Researcher: The target is the NifU-family SUF system FeS assembly protein from Spirochaetia: MSLSEDLYKDIIIEYSQNPKHFGEPAGCTIHEEGVNRSCGDEVTLHLQIEDGIIKTVGFTGQGCSISTASAEMLATVVEGKTLEEARDLIGRFKGMILEEKDPQFSDDLEDLEALKGVVRYPVRVKCATLSWNTLEQAIEQR

The starting minibinder is: QPSWSKRELALFEFDLFMKRMDEAMIEFAKENGEDTEESVAFARFVNREIDRQFEELEEFLRRN

In silico complex, binder last:
Amino acid sequence: MSLSEDLYKDIIIEYSQNPKHFGEPAGCTIHEEGVNRSCGDEVTLHLQIEDGIIKTVGFTGQGCSISTASAEMLATVVEGKTLEEARDLIGRFKGMILEEKDPQFSDDLEDLEALKGVVRYPVRVKCATLSWNTLEQAIEQR
Amino acid sequence: QPSWSKRELALFEFDLFMKRMDEAMIEFAKENGEDTEESVAFARFVNREIDRQFEELEEFLRRN
Repeated sequence: MSLSEDLYKDIIIEYSQNPKHFGEPAGCTIHEEGVNRSCGDEVTLHLQIEDGIIKTVGFTGQGCSISTASAEMLATVVEGKTLEEARDLIGRFKGMILEEKDPQFSDDLEDLEALKGVVRYPVRVKCATLSWNTLEQAIEQR
Repeated sequence: QPSWSKRELALFEFDLFMKRMDEAMIEFAKENGEDTEESVAFARFVNREIDRQFEELEEFLRRN
């Protein structure tokens, strides 16, 4: 077993404990719900988008440590980004998880690769992608 | 035969646990239907078990 491909990493635990973006920040006007009953997770993304920029990101709901870490990672990397940048990140992340593609993340985004180990557990893939699918849906028409 | 460190053994056992939980989820959904109240309840039970195992693994690896 390759330890570099294991799902467990200290970084996943760090992102799932006391997530900085958990909650509904003031000023959010977009509230997008994502539910995946097959993994028992629910997430609601709370967004403020102005001039094509994602100004504020929060999330609420319930889920396992994997979905929580994924949602916190998402919020961390897309806050302050344009919609185009967010769509690109969503595509790269989902390509990494669903198609095992090299996401070509820059060094400042390498924490996202910690979730690559989830591909070993098909049910957990749905946990890792839920918040990303929810964001994609929230910005689809914008 | 290479000997396993305590860390390597713990990670191997965690991998086996995760695979068994995935198998249990798939089997439960086959027998009870996807998106039923029973399957959602079981999925949430599995989530709690996985979270407990993550915390136990983290604590073990911090000490060893």

All structures and binding outcomes here are predictions, without experimental support.

Gain, loss or no change from the binder changes p.Leu11Tyr, p.Asp51Asn and p.Arg63Lys?

Modeller: A predicted gain, making this variant the current lead. In helix 1, Leu11 lies against target Leu3 and Tyr8, whereas Tyr11 meets target Asp6 and Lys9 and hydrogen-bonds to Asp10. In helix 2, Asn51 keeps the bonds to target Ser65 and adds one to the Gly63 backbone, plausibly because an amide can donate hydrogen bonds. Binder position 63 makes no lasting contact. No single change can take the credit.

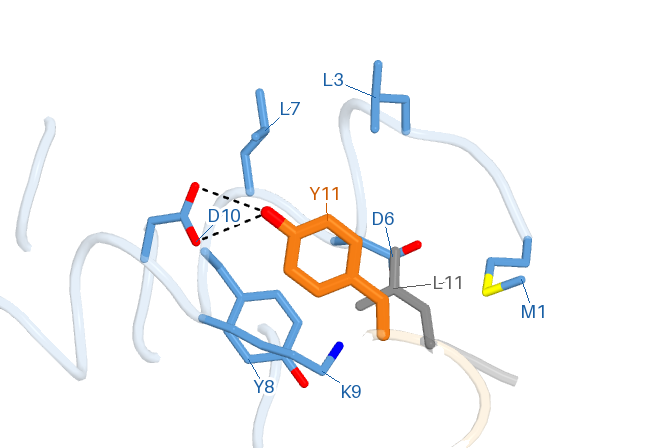
Binder p.Leu11Tyr near target Asp6, Lys9 and Asp10, with the old side chain gray, the new one orange and target residues blue. These views use one predicted model apiece and draw its polar contacts as dashes; some don't hold up in repeat predictions, and the text doesn't count them.

Researcher: How would binding shift with p.Asp22Asn, p.Met25Ile and p.Asn47Ile?

Modeller: It would likely weaken greatly, and the variant cannot be placed reliably. In the current lead, which stays, Asp22 and Met25 touch target Val123, while Asn47 hydrogen-bonds to target Asp41, Arg124 and the Cys39 and Gly40 backbone. Isoleucine's side chain cannot make those bonds, which may contribute.

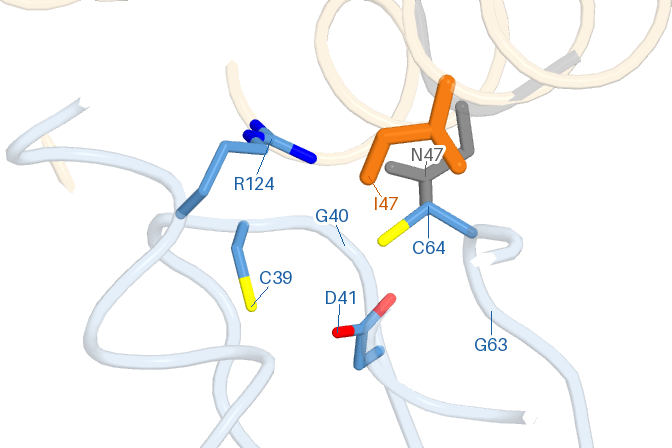
Binder p.Asn47Ile, overlaid on the earlier pose, near target Cys39, Asp41 and Arg124.

Researcher: Weaker or stronger with p.Asp35Phe, p.Asn51Glu and p.Glu58Val?

Modeller: Neither, by prediction, so none is kept. Phe35 in the loop adds contact with target Ser38, Glu51 holds target Ser65 but loses the Gly63 bond, and Val58 still meets target Ile13 and Gln17. Gains and losses may cancel.

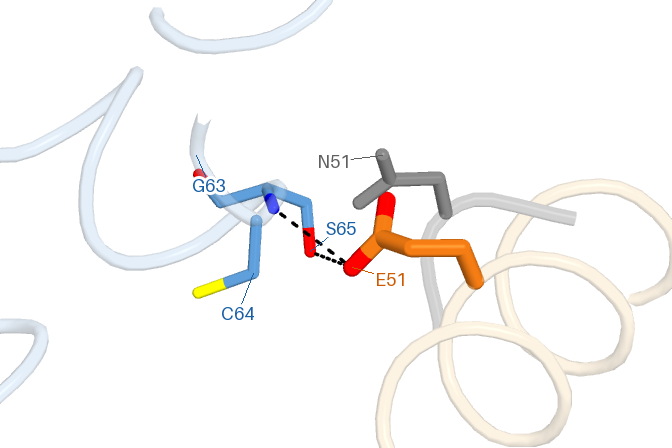
Binder p.Asn51Glu beside target Gly63, Cys64 and Ser65.

Researcher: Predict the effect of p.Asp35Glu on complex formation.

Modeller: It is predicted to be favoured, and the change is kept. This loop residue still rests against target Arg37 and now adds a backbone hydrogen bond with it. The charge is the same, so the extra length may let the loop settle better.

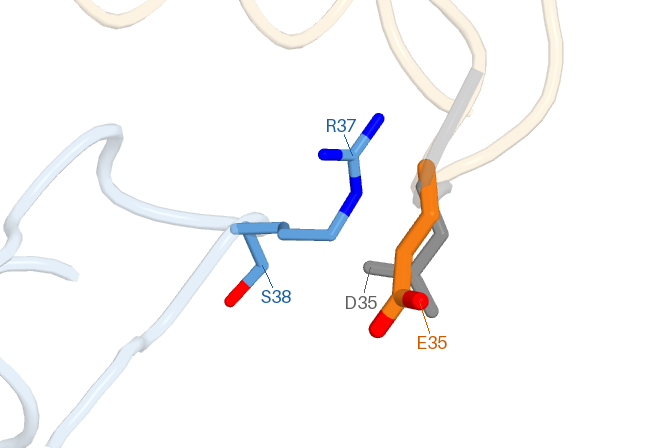
Binder p.Asp35Glu beside target Arg37 and Ser38.

Researcher: Gain, loss or no change from p.Tyr11Ile and p.Lys19Tyr?

Modeller: A predicted loss, so neither is kept. Ile11 touches target Met1, Asp6 and Lys9 as tyrosine does. Further along helix 1, Lys19 leans on target Tyr121, which Tyr19 only grazes. That looser contact, or losing a hydroxyl among charged neighbours at 11, could be responsible.

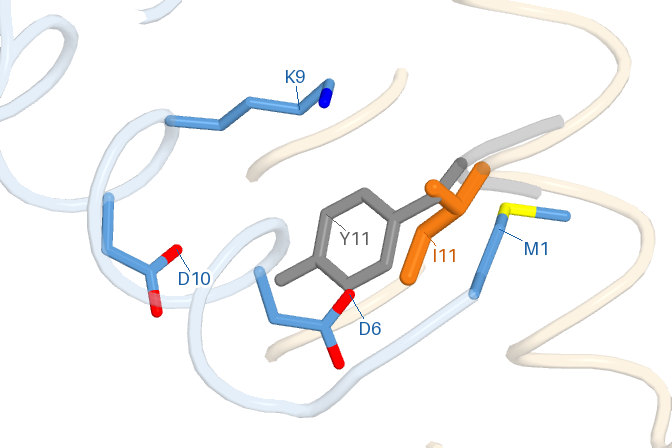
Binder p.Tyr11Ile near target Met1, Asp6, Lys9 and Asp10.

Researcher: How would binding shift with p.Glu37Asp?

Modeller: It is not expected to shift, and the current lead stands. Binder Asp37, early in helix 2, forms a salt bridge with target Arg37 where glutamate has no stable partner. Binder Lys19 and Asn47 lose contacts, perhaps offsetting it.

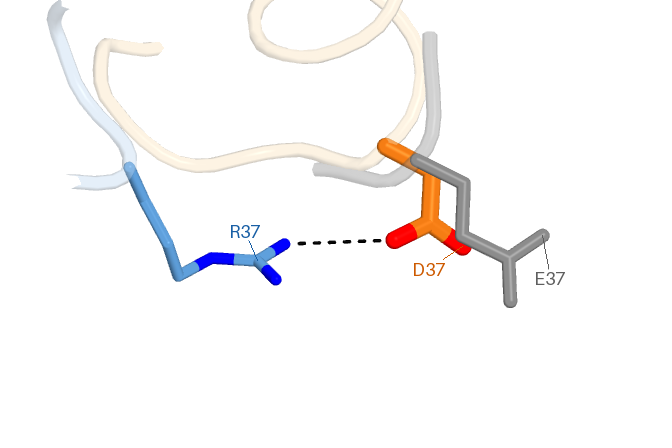
Binder p.Glu37Asp beside target Arg37.

Researcher: Weaker or stronger with p.Phe14Tyr and p.Phe54Asp?

Modeller: Much weaker as modelled, so both are dropped. Phe54 in helix 2 covers target Ile12, Ile13, Ser65 and Ile66. Asp54 bonds to target Lys9 and Ser65 but abandons the isoleucines. Tyr14 adds a hydrogen bond to target Lys9, yet these polar contacts apparently cannot replace hydrophobic packing.

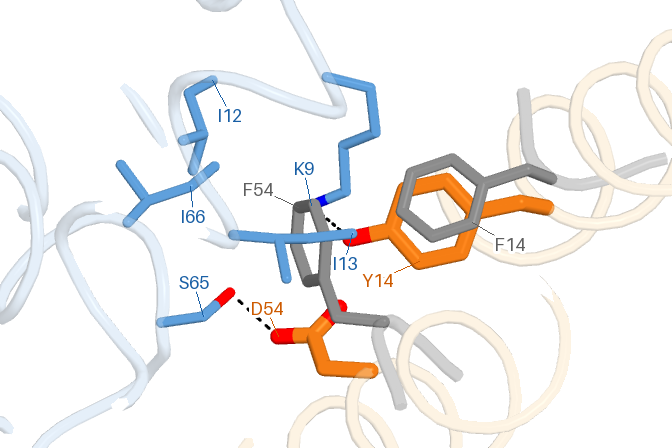
Binder p.Phe54Asp and p.Phe14Tyr near target Lys9, Ile12, Ile13 and Ile66.

Researcher: Predict the effect of p.Phe12Arg and p.Glu37Asp on complex formation.

Modeller: It is predicted to be favoured, and both enter the current lead. Phe12 in helix 1 has no steady partner, but Arg12 reaches target Met1 and pairs with Asp6, despite the target's positive Lys9 nearby. Binder Asp37 again bridges to target Arg37. Since that change alone makes little difference, Arg12 probably supplies the gain, by itself or in combination.

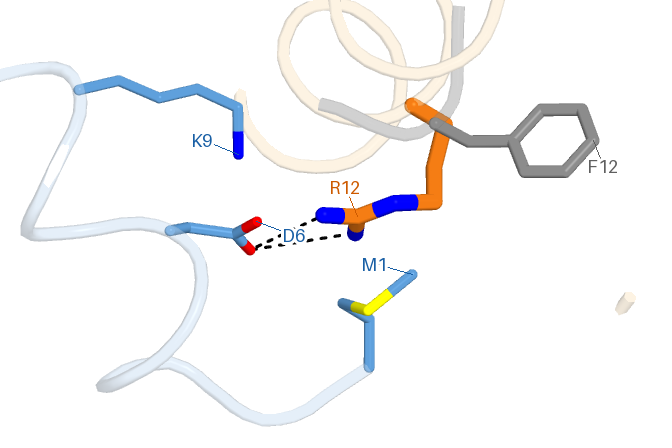
Binder p.Phe12Arg near target Met1, Asp6 and Lys9.

Researcher: Gain, loss or no change from p.Phe14Tyr and p.Phe54Gly?

Modeller: A large predicted loss, so the current lead stays. Gly54 has no side chain to cover the target's isoleucines and may also loosen helix 2. Tyr14 slips off target Lys9 and only brushes Ser65.

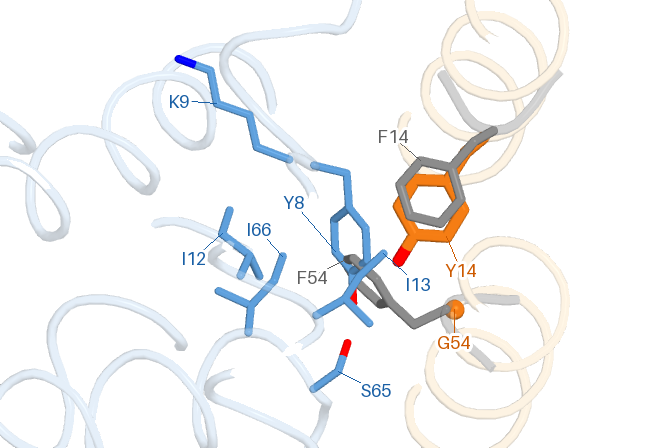
Binder p.Phe54Gly and p.Phe14Tyr near target Lys9, Ile13, Ser65 and Ile66.

Researcher: How would binding shift with p.Phe14Trp and p.Ala43Gln?

Modeller: It is expected to weaken sharply, and neither is kept. Trp14 adds contact with target Tyr8. Ala43 in helix 2 sits against target Cys39, and Gln43 adds hydrogen bonds to the surrounding backbone. However, binder Asp37, Val40 and Arg44 lose contacts there, suggesting that glutamine crowds this stretch.

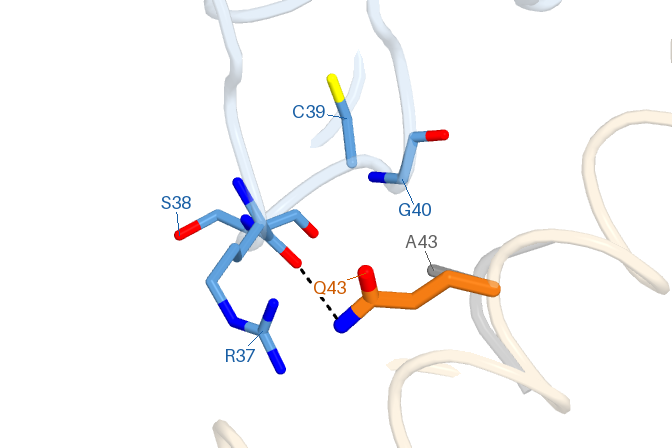
Binder p.Ala43Gln beside target Arg37, Ser38, Cys39 and Gly40.

Researcher: Weaker or stronger with p.Glu58Arg?

Modeller: Neither, as modelled, so the current lead stands. Late in helix 2, both side chains touch target Ile13 and Gln17, and arginine adds a hydrogen bond to the latter. These partners are uncharged, which may explain why charge reversal is tolerated.

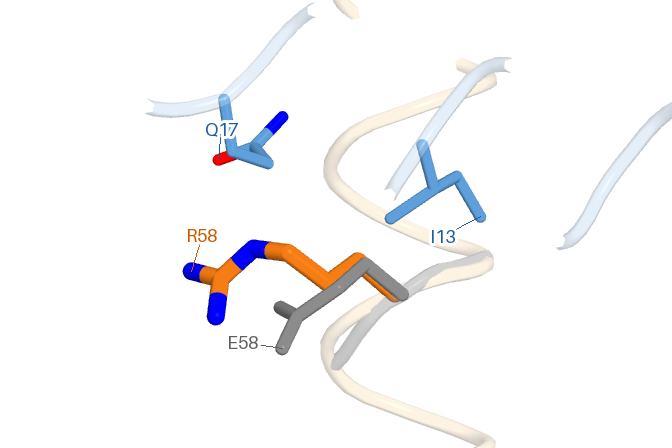
Binder p.Glu58Arg beside target Ile13 and Gln17.

Researcher: Predict the effect of p.Asp15Leu and p.Ile26Met on complex formation.

Modeller: It is predicted to be strongly disfavoured, and both are dropped. Asp15 in helix 1 forms salt bridges with target Lys9 and Arg120. Leu15 instead lies against target Asp6, Leu7, Tyr8 and Tyr121, while Met26 improves contact with target Val123. The added packing probably cannot repay the lost charge pairing.

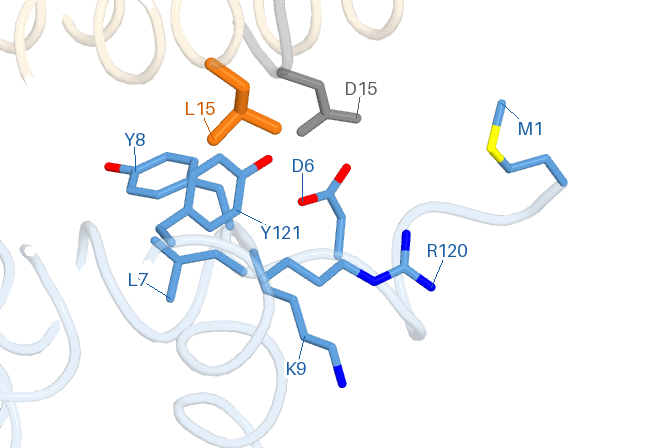
Binder p.Asp15Leu near target Tyr8, Lys9, Arg120 and Tyr121.

Researcher: Gain, loss or no change from p.Tyr11Lys, p.Ile26Leu and p.Phe54Ile?

Modeller: A large computed loss, so none is kept. Leu26 settles on target Val123, but Lys11 loses the bond to target Asp10, and Ile54 retains only target Ser65. Being hydrophobic may not suffice at 54 without the ring's reach, though position 11 could share the blame.

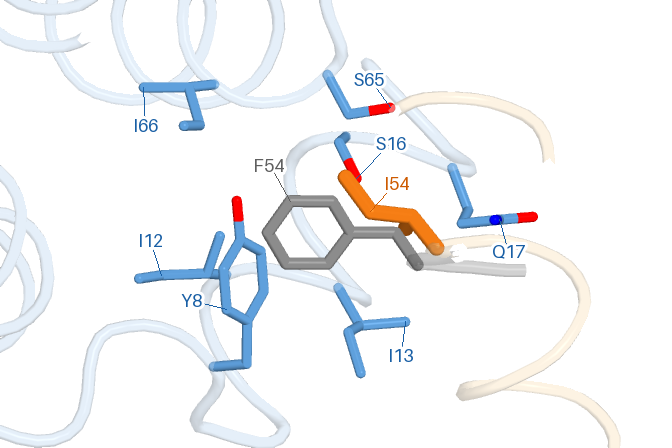
Binder p.Phe54Ile near target Ile12, Ile13, Ser65 and Ile66.

Researcher: How would binding shift with p.Met25Val and p.Glu58Arg?

Modeller: It is expected to strengthen, and this variant becomes the current lead. Val25 still touches target Val123, and Arg58 keeps glutamate's partners. Nearby in helix 1, Asp22 gains a salt bridge and a hydrogen bond with target Arg124, and Ile26 meets target Pro122. As Arg58 alone is neutral, the smaller valine may let this helix seat closer.

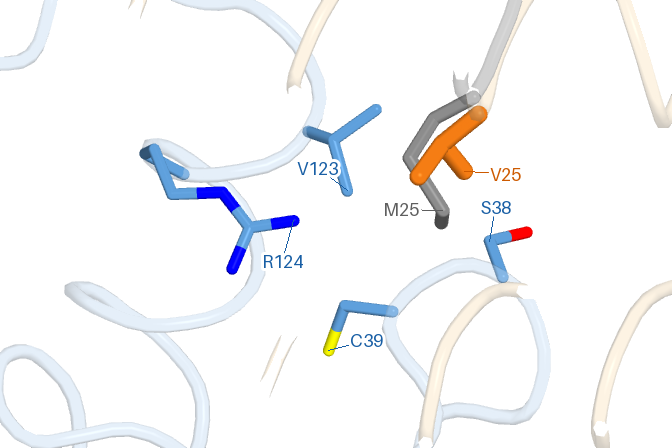
Binder p.Met25Val near target Val123 and Arg124.

Researcher: Weaker or stronger with p.Phe54Gln and p.Leu57Phe?

Modeller: Far weaker in the prediction, so both are dropped. Gln54 hydrogen-bonds to target Ser65 but leaves the isoleucines, and Phe57 loses leucine's contacts with target Lys9 and Ile13. Uncovering that hydrophobic patch is the likely cost.

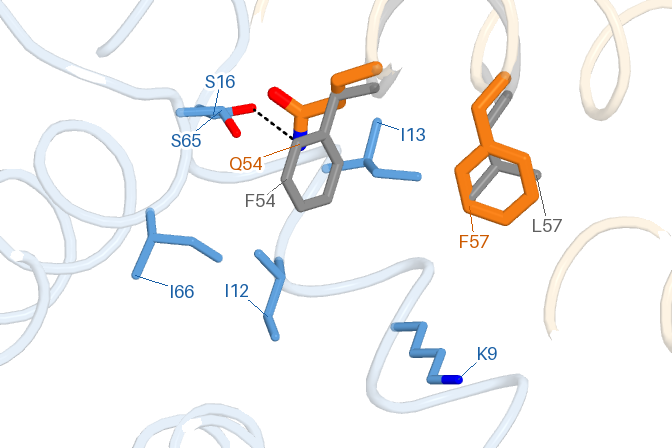
Binder p.Phe54Gln and p.Leu57Phe near target Lys9, Ile13, Ser65 and Ile66.

Researcher: Predict the effect of p.Ser39Thr and p.Phe42Ala on complex formation.

Modeller: It is predicted to be disfavoured, and the current lead stays. Neither helix 2 position holds the target before or after, so direct contacts don't explain this. Binder Glu35 loses a bond to target Ser38, perhaps because removing Phe42 unsettles the binder's fold.

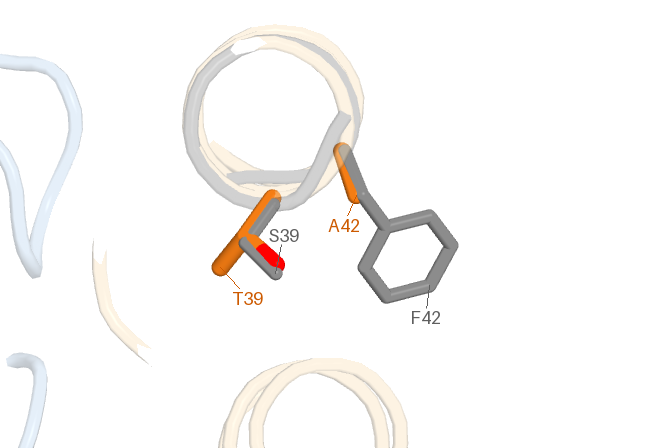
Binder p.Ser39Thr and p.Phe42Ala, with no target residue close enough to draw.

Researcher: Gain, loss or no change from p.Tyr11Asp and p.Met18Tyr?

Modeller: A large predicted loss, so neither is kept. Asp11 trades tyrosine's packing and hydrogen bond for a salt bridge with target Lys9. Tyr18 in helix 1 keeps methionine's contacts with target Tyr121 and Arg124 and adds Ile66. Lost coverage at 11 or excess bulk at 18 could be responsible.

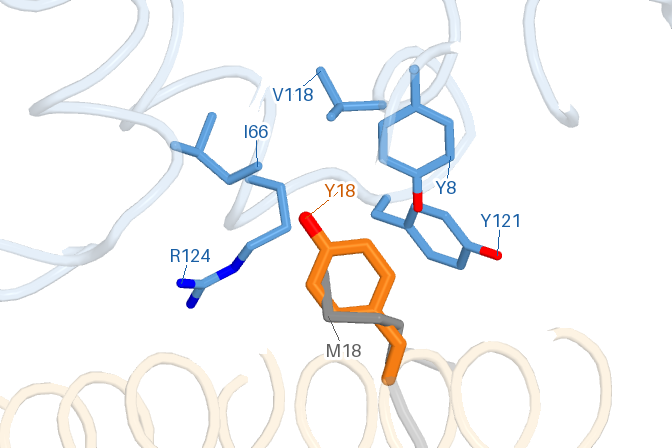
Binder p.Met18Tyr near target Ile66, Tyr121 and Arg124.

Researcher: How would binding shift with p.Phe14Val, p.Glu35Asn and p.Asn51His?

Modeller: It is expected to weaken greatly, and all are dropped. Val14 no longer reaches target Lys9, Asn35 loses the hydrogen bonds to target Arg37 and Ser38, and His51 bonds to target Ser65 without asparagine's hold on the backbone. Each loss may contribute.

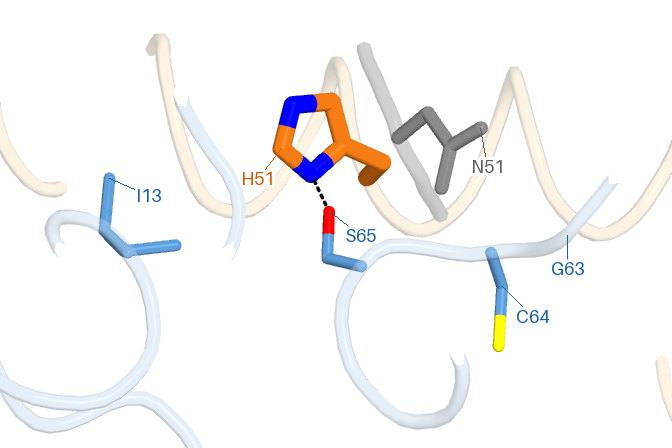
Binder p.Asn51His beside target Gly63, Cys64 and Ser65.

Researcher: Weaker or stronger with p.Thr36Ser and p.Phe45Glu?

Modeller: Neither, by prediction, so the current lead stands. Loop position 36 only grazes target Arg37 either way, and position 45 in helix 2 has no lasting partner, which probably explains the tolerance.

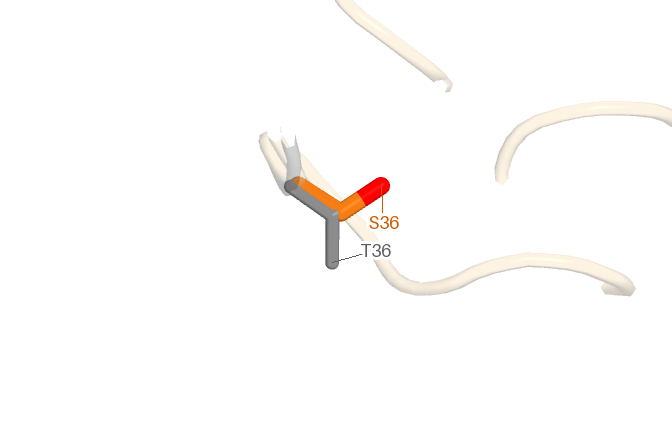
Binder p.Thr36Ser, with no target residue close enough to draw.

Researcher: Which design is best overall?

Modeller: The current lead, predicted to bind far better than the start. It carries p.Leu11Tyr, p.Phe12Arg, p.Met25Val, p.Asp35Glu, p.Glu37Asp, p.Asp51Asn, p.Glu58Arg and p.Arg63Lys. Its sequence is: QPSWSKRELAYREFDLFMKRMDEAVIEFAKENGEETDESVAFARFVNREINRQFEELREFLRKN

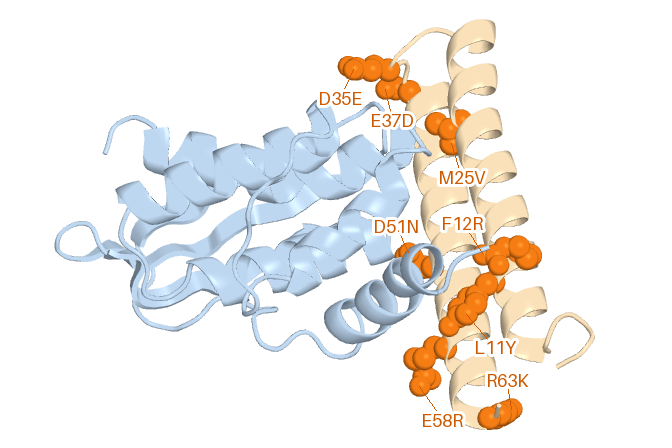
The final complex, with the target pale blue, the binder pale orange and side chains that differ from the start as orange spheres.

Researcher: What does this target want from a binder?

Modeller: On helix 2, the predictions favour phenylalanine at 54 over target Ile12, Ile13 and Ile66, with Leu57 alongside. They also favour small Ala43 against target Cys39, and asparagines at 47 and 51 to hydrogen-bond with the target's backbone. Acidic Glu35 and Asp37 suit the region around target Arg37.

On helix 1, they favour Tyr11, Arg12 and Phe14 against the target's N-terminal region, Asp15 paired with target Lys9 and Arg120, and Asp22 with target Arg124. Flexible Met18 and compact Val25 fit against target Tyr121 and Val123 respectively.

The clearest thing to avoid is replacing Phe54, since every variant lacking it is predicted to be far weaker. Bulk at 18 or 43, hydrophobic residues at 15 or 47, and trimming Phe42 also look unfavourable. All these warnings are inferred from combined changes.